Minibinder mutations against a PqqD family protein

The target is a PqqD family protein from Mucilaginibacter.

Target sequence: MEPFLLNVGKRTYKVIPSVTNQTTFSVINYSSFYTIARLTEGYWEIVEHRFGDHSIPLQEIGRHIEEHCKLS

Starting binder sequence: SLIARIRRILRRLRRLRRESTDREFRDFLDRLISILEAALALAEAGSPKALDMIAVAREVVEIQIEERPDPTPEERRLMEEIRRRVNAL

Predicted complex (target, then binder):
């Protein structure tokens, strides 16, 4: 699946689905990088934070990913 | 090999970082180097997750190009070289 953009609040995030794990997504904006994973419908965790801001609207980003990717 | 290609790109990026006096460009290089170092470690461990980190590296390069819409000729040349090398992975 190719990368896609999400607008969440006033920020834009680029989301890159994992090629090896359907529950895992890389999320970046200009200055920040996170790897996030879906534990179950509507519940996400941060697997890794490499650089940038200390927090993101994780569950909201996850909800938008679920909608974009038609996850159930 | 993928490992050899990642090592070559890292060597080039580290040289560019040492030579640059542009704070924004150095910060971009730090982000890209960090991602590619993670990709290298994963590749050395035999993990297919190296491919995920390479995809992230490609997008970090694209974001930098988009956020700098009026580069100098030299900045344009360097970013095109970096994009080419990362995309070739």
């Amino acid at each position: 699946m190719e990368p896609f953009l999400l607008n969440v609040g006033k920020r834009t995030y680029k989301v890159i689905p994992s090629v090896t794990n359907q529950t895992t997504f890389s999320v970046i904006n200009y200055s920040s990088f996170y790897t996030i994973a879906r534990l179950t419908e509507g519940y996400w965790e941060i697997v890794e934070h490499r650089f940038g801001d200390h927090s993101i609207p994780l569950q909201e980003i996850g909800r938008h990913i679920e909608e974009h990717c038609k996850l159930s | 090999s993928l490992i050899a290609r990642i090592r070559r790109i890292l060597r080039r990026l580290r040289r560019l970082r040492r030579e640059s006096t542009d704070r924004e460009f150095r910060d971009f290089l730090d982000r890209l180097i960090s991602i590619l170092e993670a990709a290298l470690a994963l590749a050395e461990a035999g993990s297919p997750k190296a491919l995920d980190m390479i995809a992230v590296a490609r997008e970090v390069v694209e974001i930098q190009i988009e956020e700098r819409p009026d580069p100098t000729p030299e900045e344009r040349r360097l970013m095109e070289e970096i994009r080419r090398r990362v995309n070739a992975l």

All structures and binding effects described here are computed predictions, not experimental measurements.

What does Ala41Arg/Glu59His do to the starting binder? Predicted binding is reduced. Position 41, in helix 2, makes no lasting target contact with either side chain. In helix 3, His59 still lies against the target's Pro3, Lys14 and Ile16, but replaces the salt bridge to Lys14 with a hydrogen bond. Losing the charge pair may cost something, although the two mutations cannot be separated here. The starting design remains the current lead.

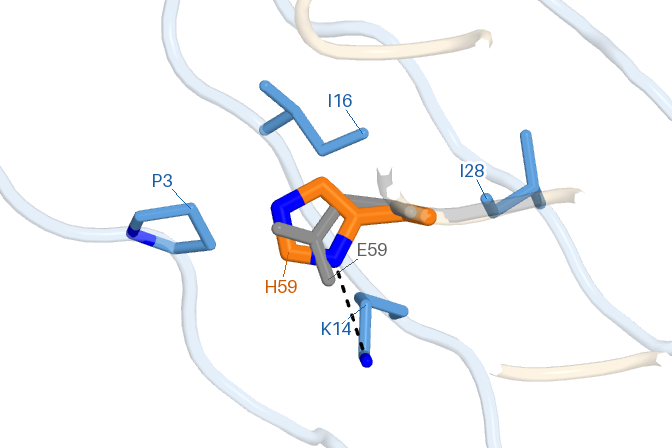
Glu59His near target Pro3, Lys14, Ile16 and Ile28, with the old side chain gray, the new one orange and target residues blue. Dashes in these pictures mark polar contacts in a single prediction; the text goes by what most predictions agree on, which may be fewer bonds.

How does Ala38Asp/Asp52Ile fare? It is computed to be strongly unfavorable, and the binder can no longer be placed reliably. Ala38 in helix 2 only grazes the target's Arg50. Asp52 in helix 3 hydrogen bonds to the target's Ser18 and the backbone of Val19, bonds that an isoleucine side chain cannot make. Their loss is a plausible cause, and the pair is dropped.

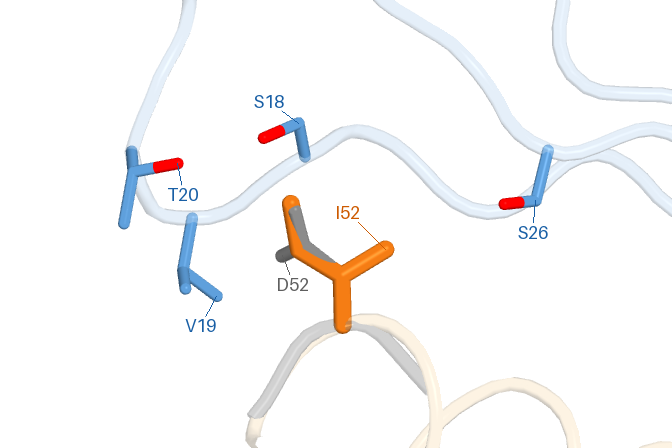
Asp52Ile, laid onto the earlier design's pose, with target Ser18, Val19, Thr20 and Ser26.

What follows from Glu59Trp/Ile63Val? The pair is expected to reduce affinity sharply, leaving no dependable model of the complex. Tryptophan puts a bulky, uncharged ring where glutamate paired with the target's Lys14. One helical turn later, valine shortens the side chain that rested on the target's Ile28 and Tyr30. Either could spoil the fit of helix 3, and neither is kept.

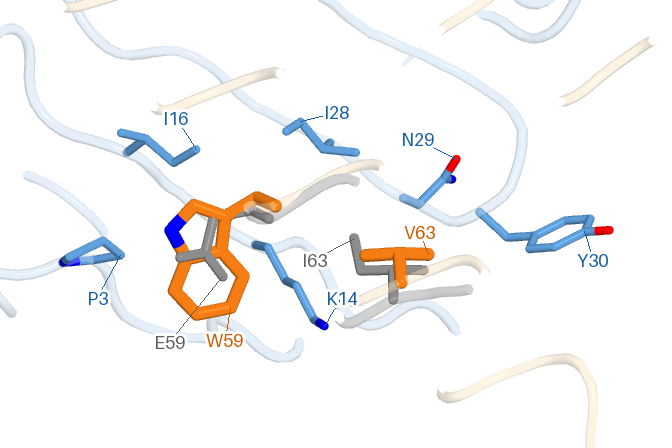
Glu59Trp/Ile63Val with target Pro3, Lys14, Ile16, Ile28, Asn29 and Tyr30.

How does the binder respond to Leu51Arg/Asp52Glu? Predicted binding is greatly reduced, and the binding mode becomes uncertain. Leu51 offered a nonpolar surface to the target's Val19, where arginine brings a charge. Glutamate keeps the charge of Asp52 but is one carbon longer, which may misalign its hydrogen bonds to the target loop. The current lead stands.

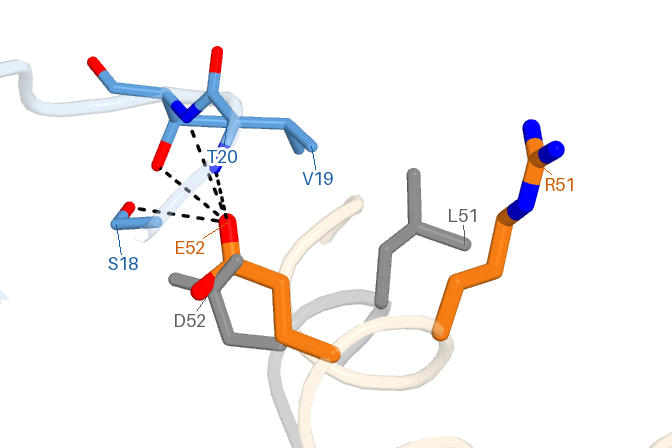
Leu51Arg/Asp52Glu beside target Ser18, Val19 and Thr20.

What is the effect of Ile35Gln/Val56Ile/Glu59Gln? This round is predicted to be highly deleterious, with no trustworthy placement of the binder. Gln35 makes a polar site out of a hydrophobic contact with the target's Phe51. Ile56 adds bulk where valine met the target's Ile16 and Phe33, and Gln59 cannot form a salt bridge with its Lys14. Any of these could contribute, and all are discarded.

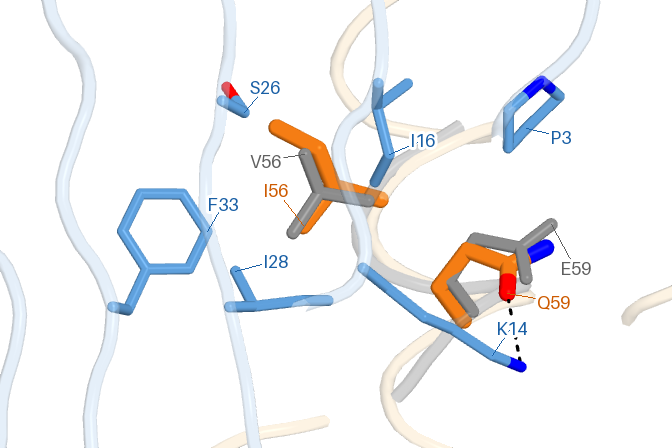
Val56Ile and Glu59Gln with target Pro3, Lys14, Ile16, Ser26, Ile28 and Phe33.

Where does Ala55Leu/Val56Pro/Glu66Asp lead? It is computed to be very unfavorable and is set aside. Leu55 makes fuller contact with the target's Ile16 than alanine did, and Pro56 still meets Ile16 and Phe33. Asp66 gives up a marginal contact with the target's Lys14, while the binder's Glu59 loses touch with Pro3. These shifts seem small for such a loss. Proline lacks the backbone hydrogen that a helix needs, so strain in helix 3 is a reasonable suspicion.

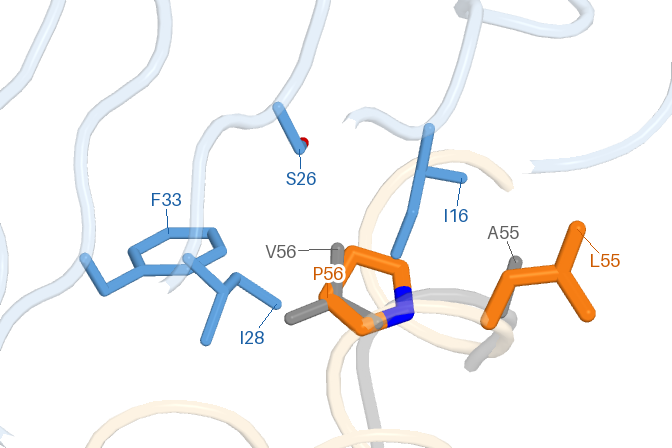
Ala55Leu and Val56Pro with target Ile16, Ser26, Ile28 and Phe33.

What happens with Arg31Trp/Asp52Pro/Glu62Asp? A large drop in affinity is expected, and the model settles on no clear arrangement. Arg31 in helix 2 lay against the target's Phe51, where a rigid indole may fit poorly. Pro52 cannot supply aspartate's hydrogen bonds, while Glu62 had only a faint contact with the target's Lys14. None of the three is retained.

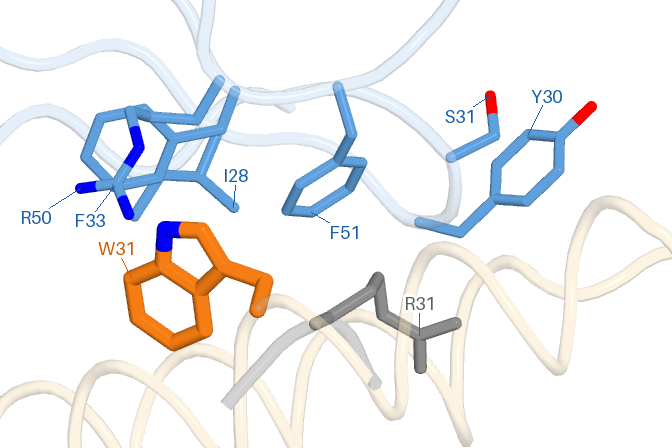
Arg31Trp with target Ile28, Tyr30, Ser31, Phe33, Arg50 and Phe51.

How does Asp52Leu/Ala55Lys/Glu67Gln compare with the current lead? Predicted binding is much reduced, again without a reliable complex. Leu52 removes the polar link to the target's Ser18 and Val19, Lys55 brings a charge near its hydrophobic Ile16, and Gln67 neutralizes a residue that touched its Tyr30. The recurring losses point toward Asp52, though it has never been changed alone. The starting design stays.

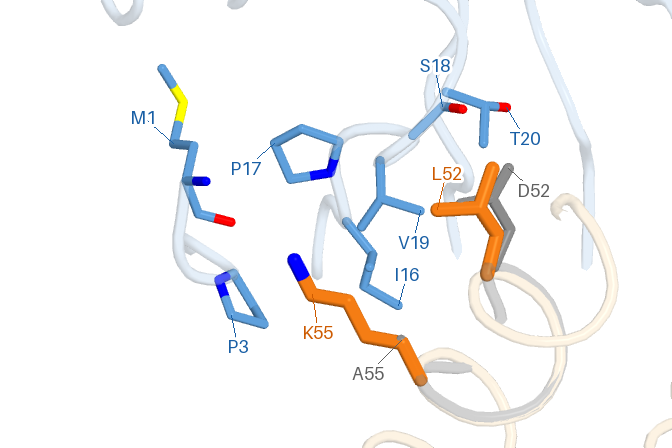
Asp52Leu and Ala55Lys, laid onto the earlier design's pose, with target Met1, Pro3, Ile16, Pro17, Ser18, Val19 and Thr20.

What comes of Ala41Arg/Ala55Ile? The pair is predicted to be neutral and is not adopted. Ile55 rests against the target's Ile16, which alanine scarcely reached, while Arg41 now sits near the target's Arg50. A hydrophobic gain may be offset by repulsion between like charges, or both effects may simply be small.

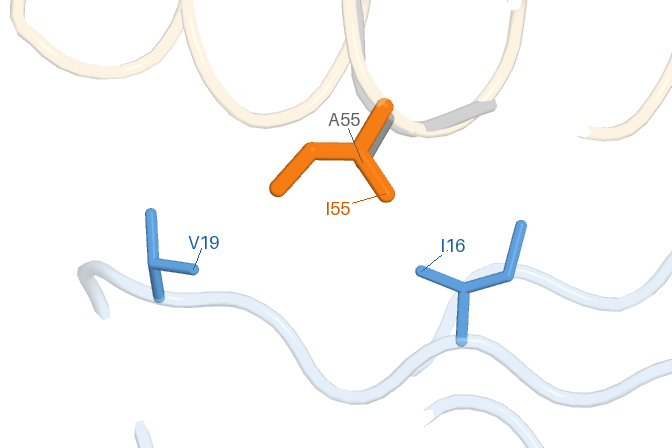
Ala55Ile next to target Ile16 and Val19.

What does Arg31Val/Glu62Asp do? It is expected to reduce affinity severely, and the binder's position is left in doubt. Valine is probably too short to reproduce the contact of Arg31 with the target's Phe51, and it is less suited to a helix. Glu62 was only marginally involved, but Glu62Asp also appeared in an earlier large loss and cannot be cleared. The current lead is unchanged.

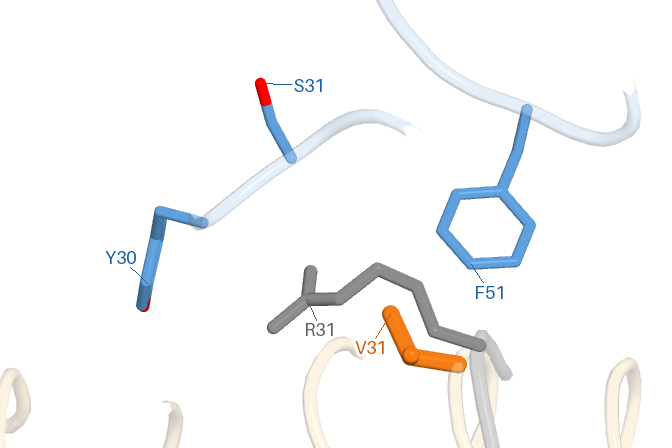
Arg31Val, laid onto the earlier design's pose, with target Tyr30, Ser31 and Phe51.

What is the result of Ala38Leu/Lys49Arg? It is computed to be favorable, and this design becomes the current lead. Where alanine hardly reached the target's Arg50, Leu38 lies against both Glu48 and Arg50, whose carbon chains can accommodate a nonpolar neighbor. Position 49 exchanges a faint contact with the target's Thr20 for faint ones with Thr35 and Val47. The binder's Ile35 also gains the target's Phe33, and Ile63 gains Asn29. Better filling around helix 2 is the likeliest explanation, although Ala38Leu is not tested alone.

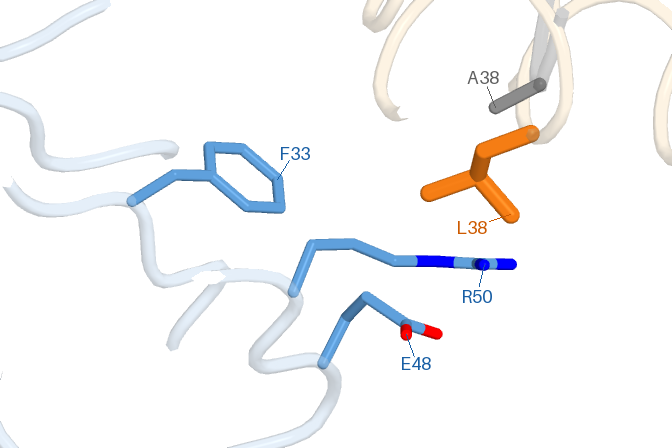
Ala38Leu with target Phe33, Glu48 and Arg50.

How does Arg31Lys/Ile63Leu/Glu67Lys perform? Predicted binding is essentially unchanged, so the current lead stays. Lys31 preserves the Phe51 contact and the hydrogen bond that arginine makes in the current lead to the target's Tyr30 backbone. Leu63 still covers the target's Ile28, Asn29 and Tyr30, and Lys67 touches Tyr30 despite the reversed charge. The binder's Glu24 loses its hydrogen bond to Tyr30. Similar length and shape appear to suffice at these three positions.

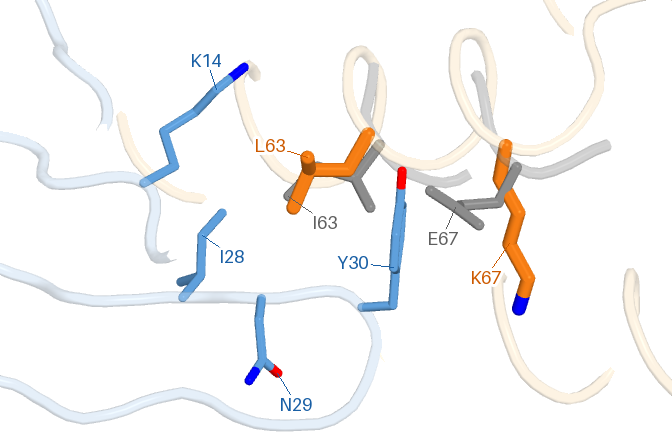
Ile63Leu and Glu67Lys with target Lys14, Ile28, Asn29 and Tyr30.

What about Arg31Lys/Asp52Pro/Val60Tyr? The combination is predicted to be strongly deleterious and is dropped. Pro52 only brushes the target's Ser18, Val19 and Thr20, with both hydrogen bonds gone. Lys31 keeps the target's Phe51 but loses the Tyr30 backbone bond. Tyr60 reaches Phe51, whereas valine just grazed Ile28, and several other contacts rearrange. Since Lys31 was tolerated in the previous round, the proline or the bulky tyrosine is the more probable cause.

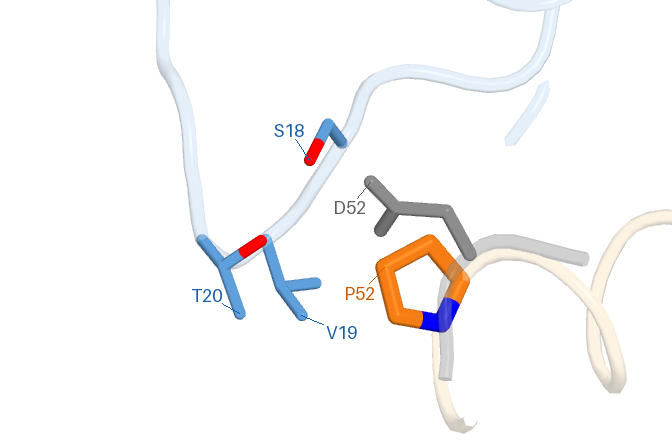
Asp52Pro beside target Ser18, Val19 and Thr20.

What does Arg31Asn/Asp52Leu bring? Predicted binding falls steeply, and no credible complex emerges. Asparagine probably lacks the reach to span the target's Phe51 and Tyr30 backbone, and leucine cannot hydrogen bond to its Ser18 and Val19 through the side chain. Both helices may thus lose a polar attachment at once. The pair is not kept.

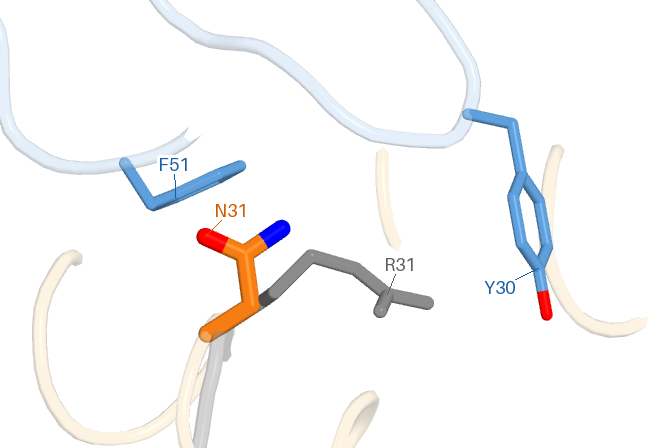
Arg31Asn, laid onto the earlier design's pose, with target Tyr30 and Phe51.

How does Asp22Ser/Ala55Ile/Glu59His turn out? It is expected to enhance affinity, and all three mutations enter the current lead. Loop position 22 has no lasting target contact before or after. Ile55 lightly touches the target's Val19 as well as Ile16. His59 keeps the contacts with Pro3, Lys14 and Ile16, with a hydrogen bond to Lys14 replacing the salt bridge. The binder's Arg31 gains the target's Ser31, and Gln64 gains Tyr30. These modest changes do not single out a cause, but they suggest that the salt bridge is dispensable and that the first round's loss involved Arg41 or the different background.

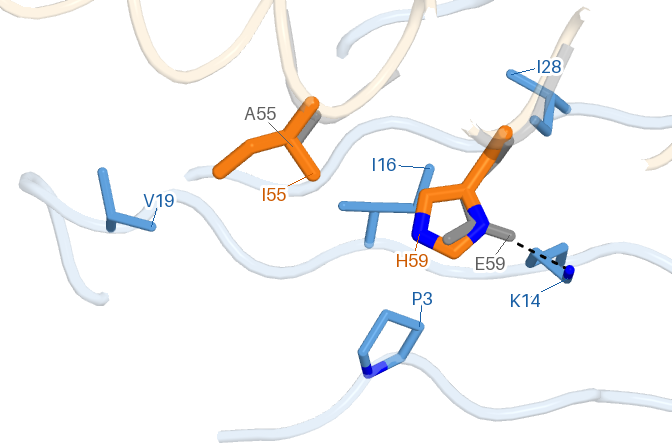
Ala55Ile and Glu59His with target Pro3, Lys14, Ile16, Val19 and Ile28.

What is the consequence of Pro48Arg/Val56Ile? It is computed to be unfavorable, and the current lead holds. Arg48 touches the target's Thr20 as proline did. Ile56 reaches the target's Ile16 and Ser26 in addition to Phe33, so lost contacts do not explain the result. The larger side chain may crowd the interface, or proline may suit the beginning of helix 3 better.

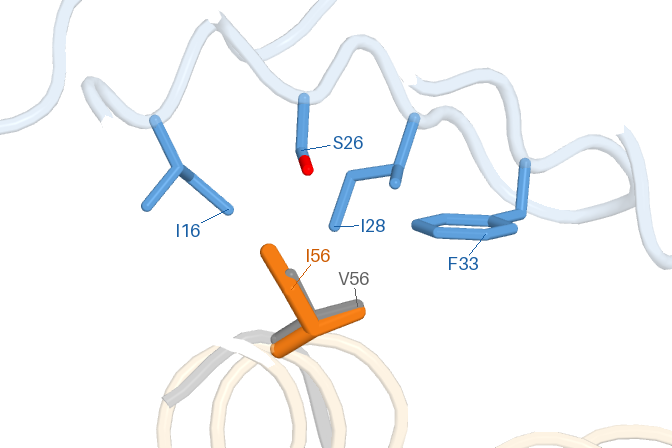
Val56Ile with target Ile16, Ser26, Ile28 and Phe33.

How does Arg49Lys/Met53Ala/Ile55Ala affect the design? It is expected to reduce affinity and is not carried forward. Positions 49 and 55 return to their starting residues, with only glancing contacts either way. Ala53 loses methionine's contact with the target's Phe33, while the binder's Ile35 parts from Phe33 and Leu38 from Glu48. Thinner hydrophobic cover around that ring is a plausible reason.

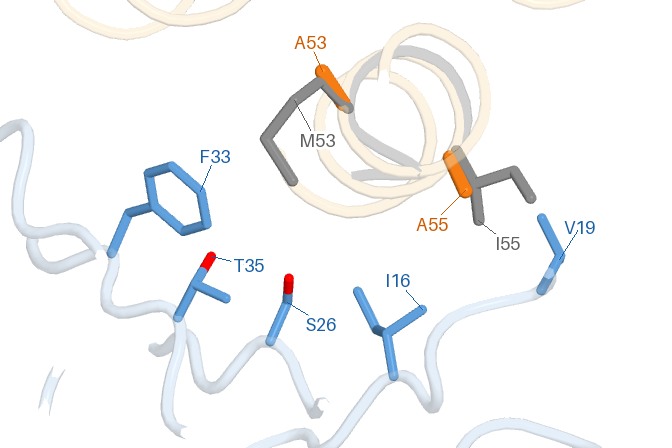
Met53Ala and Ile55Ala with target Ile16, Val19, Ser26, Phe33 and Thr35.

What does Glu24Asp/Met53Tyr change? It is predicted to be neutral, leaving the current lead in place. Tyr53 keeps the contact with the target's Phe33 and adds a hydrogen bond to Thr35, while the binder's Asp52 gains one to Thr20. The shorter Asp24 loses the bond to the target's Tyr30, and the binder's Ser34 loses one to Arg50. Gains and losses may cancel.

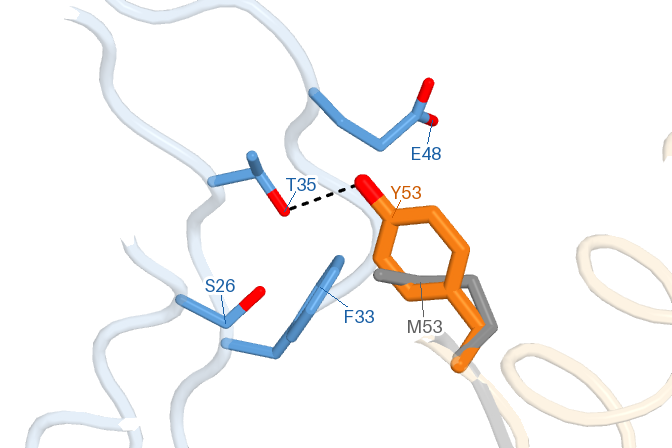
Met53Tyr with target Ser26, Phe33, Thr35 and Glu48.

The best design overall carries Asp22Ser/Ala38Leu/Lys49Arg/Ala55Ile/Glu59His. Its interface is modelled with confidence, and its predicted binding is greatly improved over the start.

Final binder sequence: SLIARIRRILRRLRRLRRESTSREFRDFLDRLISILELALALAEAGSPRALDMIIVARHVVEIQIEERPDPTPEERRLMEEIRRRVNAL

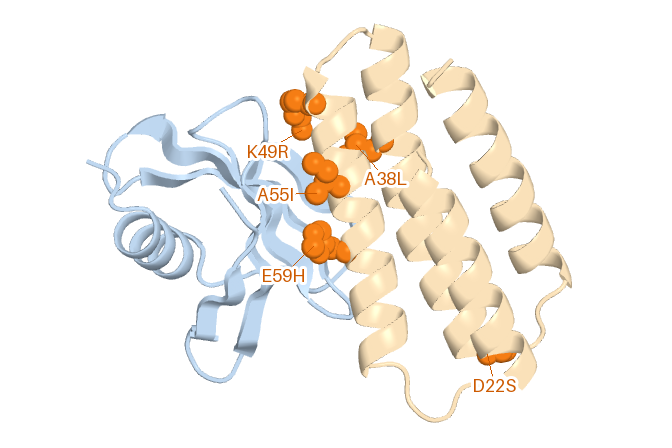
The whole final complex, with the target pale blue, the binder pale orange and side chains that differ from the start as orange spheres.

What, then, does this target want from a binder? The predictions favor hydrophobic cover over its Phe33 and Phe51, supplied by the binder's Ile35, Leu38, Val56 and a large residue at 53, either methionine or tyrosine. Leu38 also fills the space beside the target's Glu48 and Arg50. Aspartate is favored at 52, hydrogen bonding to the target's Ser18 and Val19, with Pro48 and Leu51 against the same loop. Position 31 suits a long, flexible arginine or lysine that reaches the target's Phe51 and Tyr30 backbone. Histidine or glutamate at 59 can engage the target's Lys14, and isoleucine or leucine at 63 can cover its Ile28 to Tyr30.

Because mutations always came in groups, the cautions are inferences. The predictions argue against replacing Asp52, even with glutamate, against short or rigid residues at 31, and against proline within helix 3. They also discourage shrinking Met53 or enlarging Val56, where extra contacts came with no predicted benefit.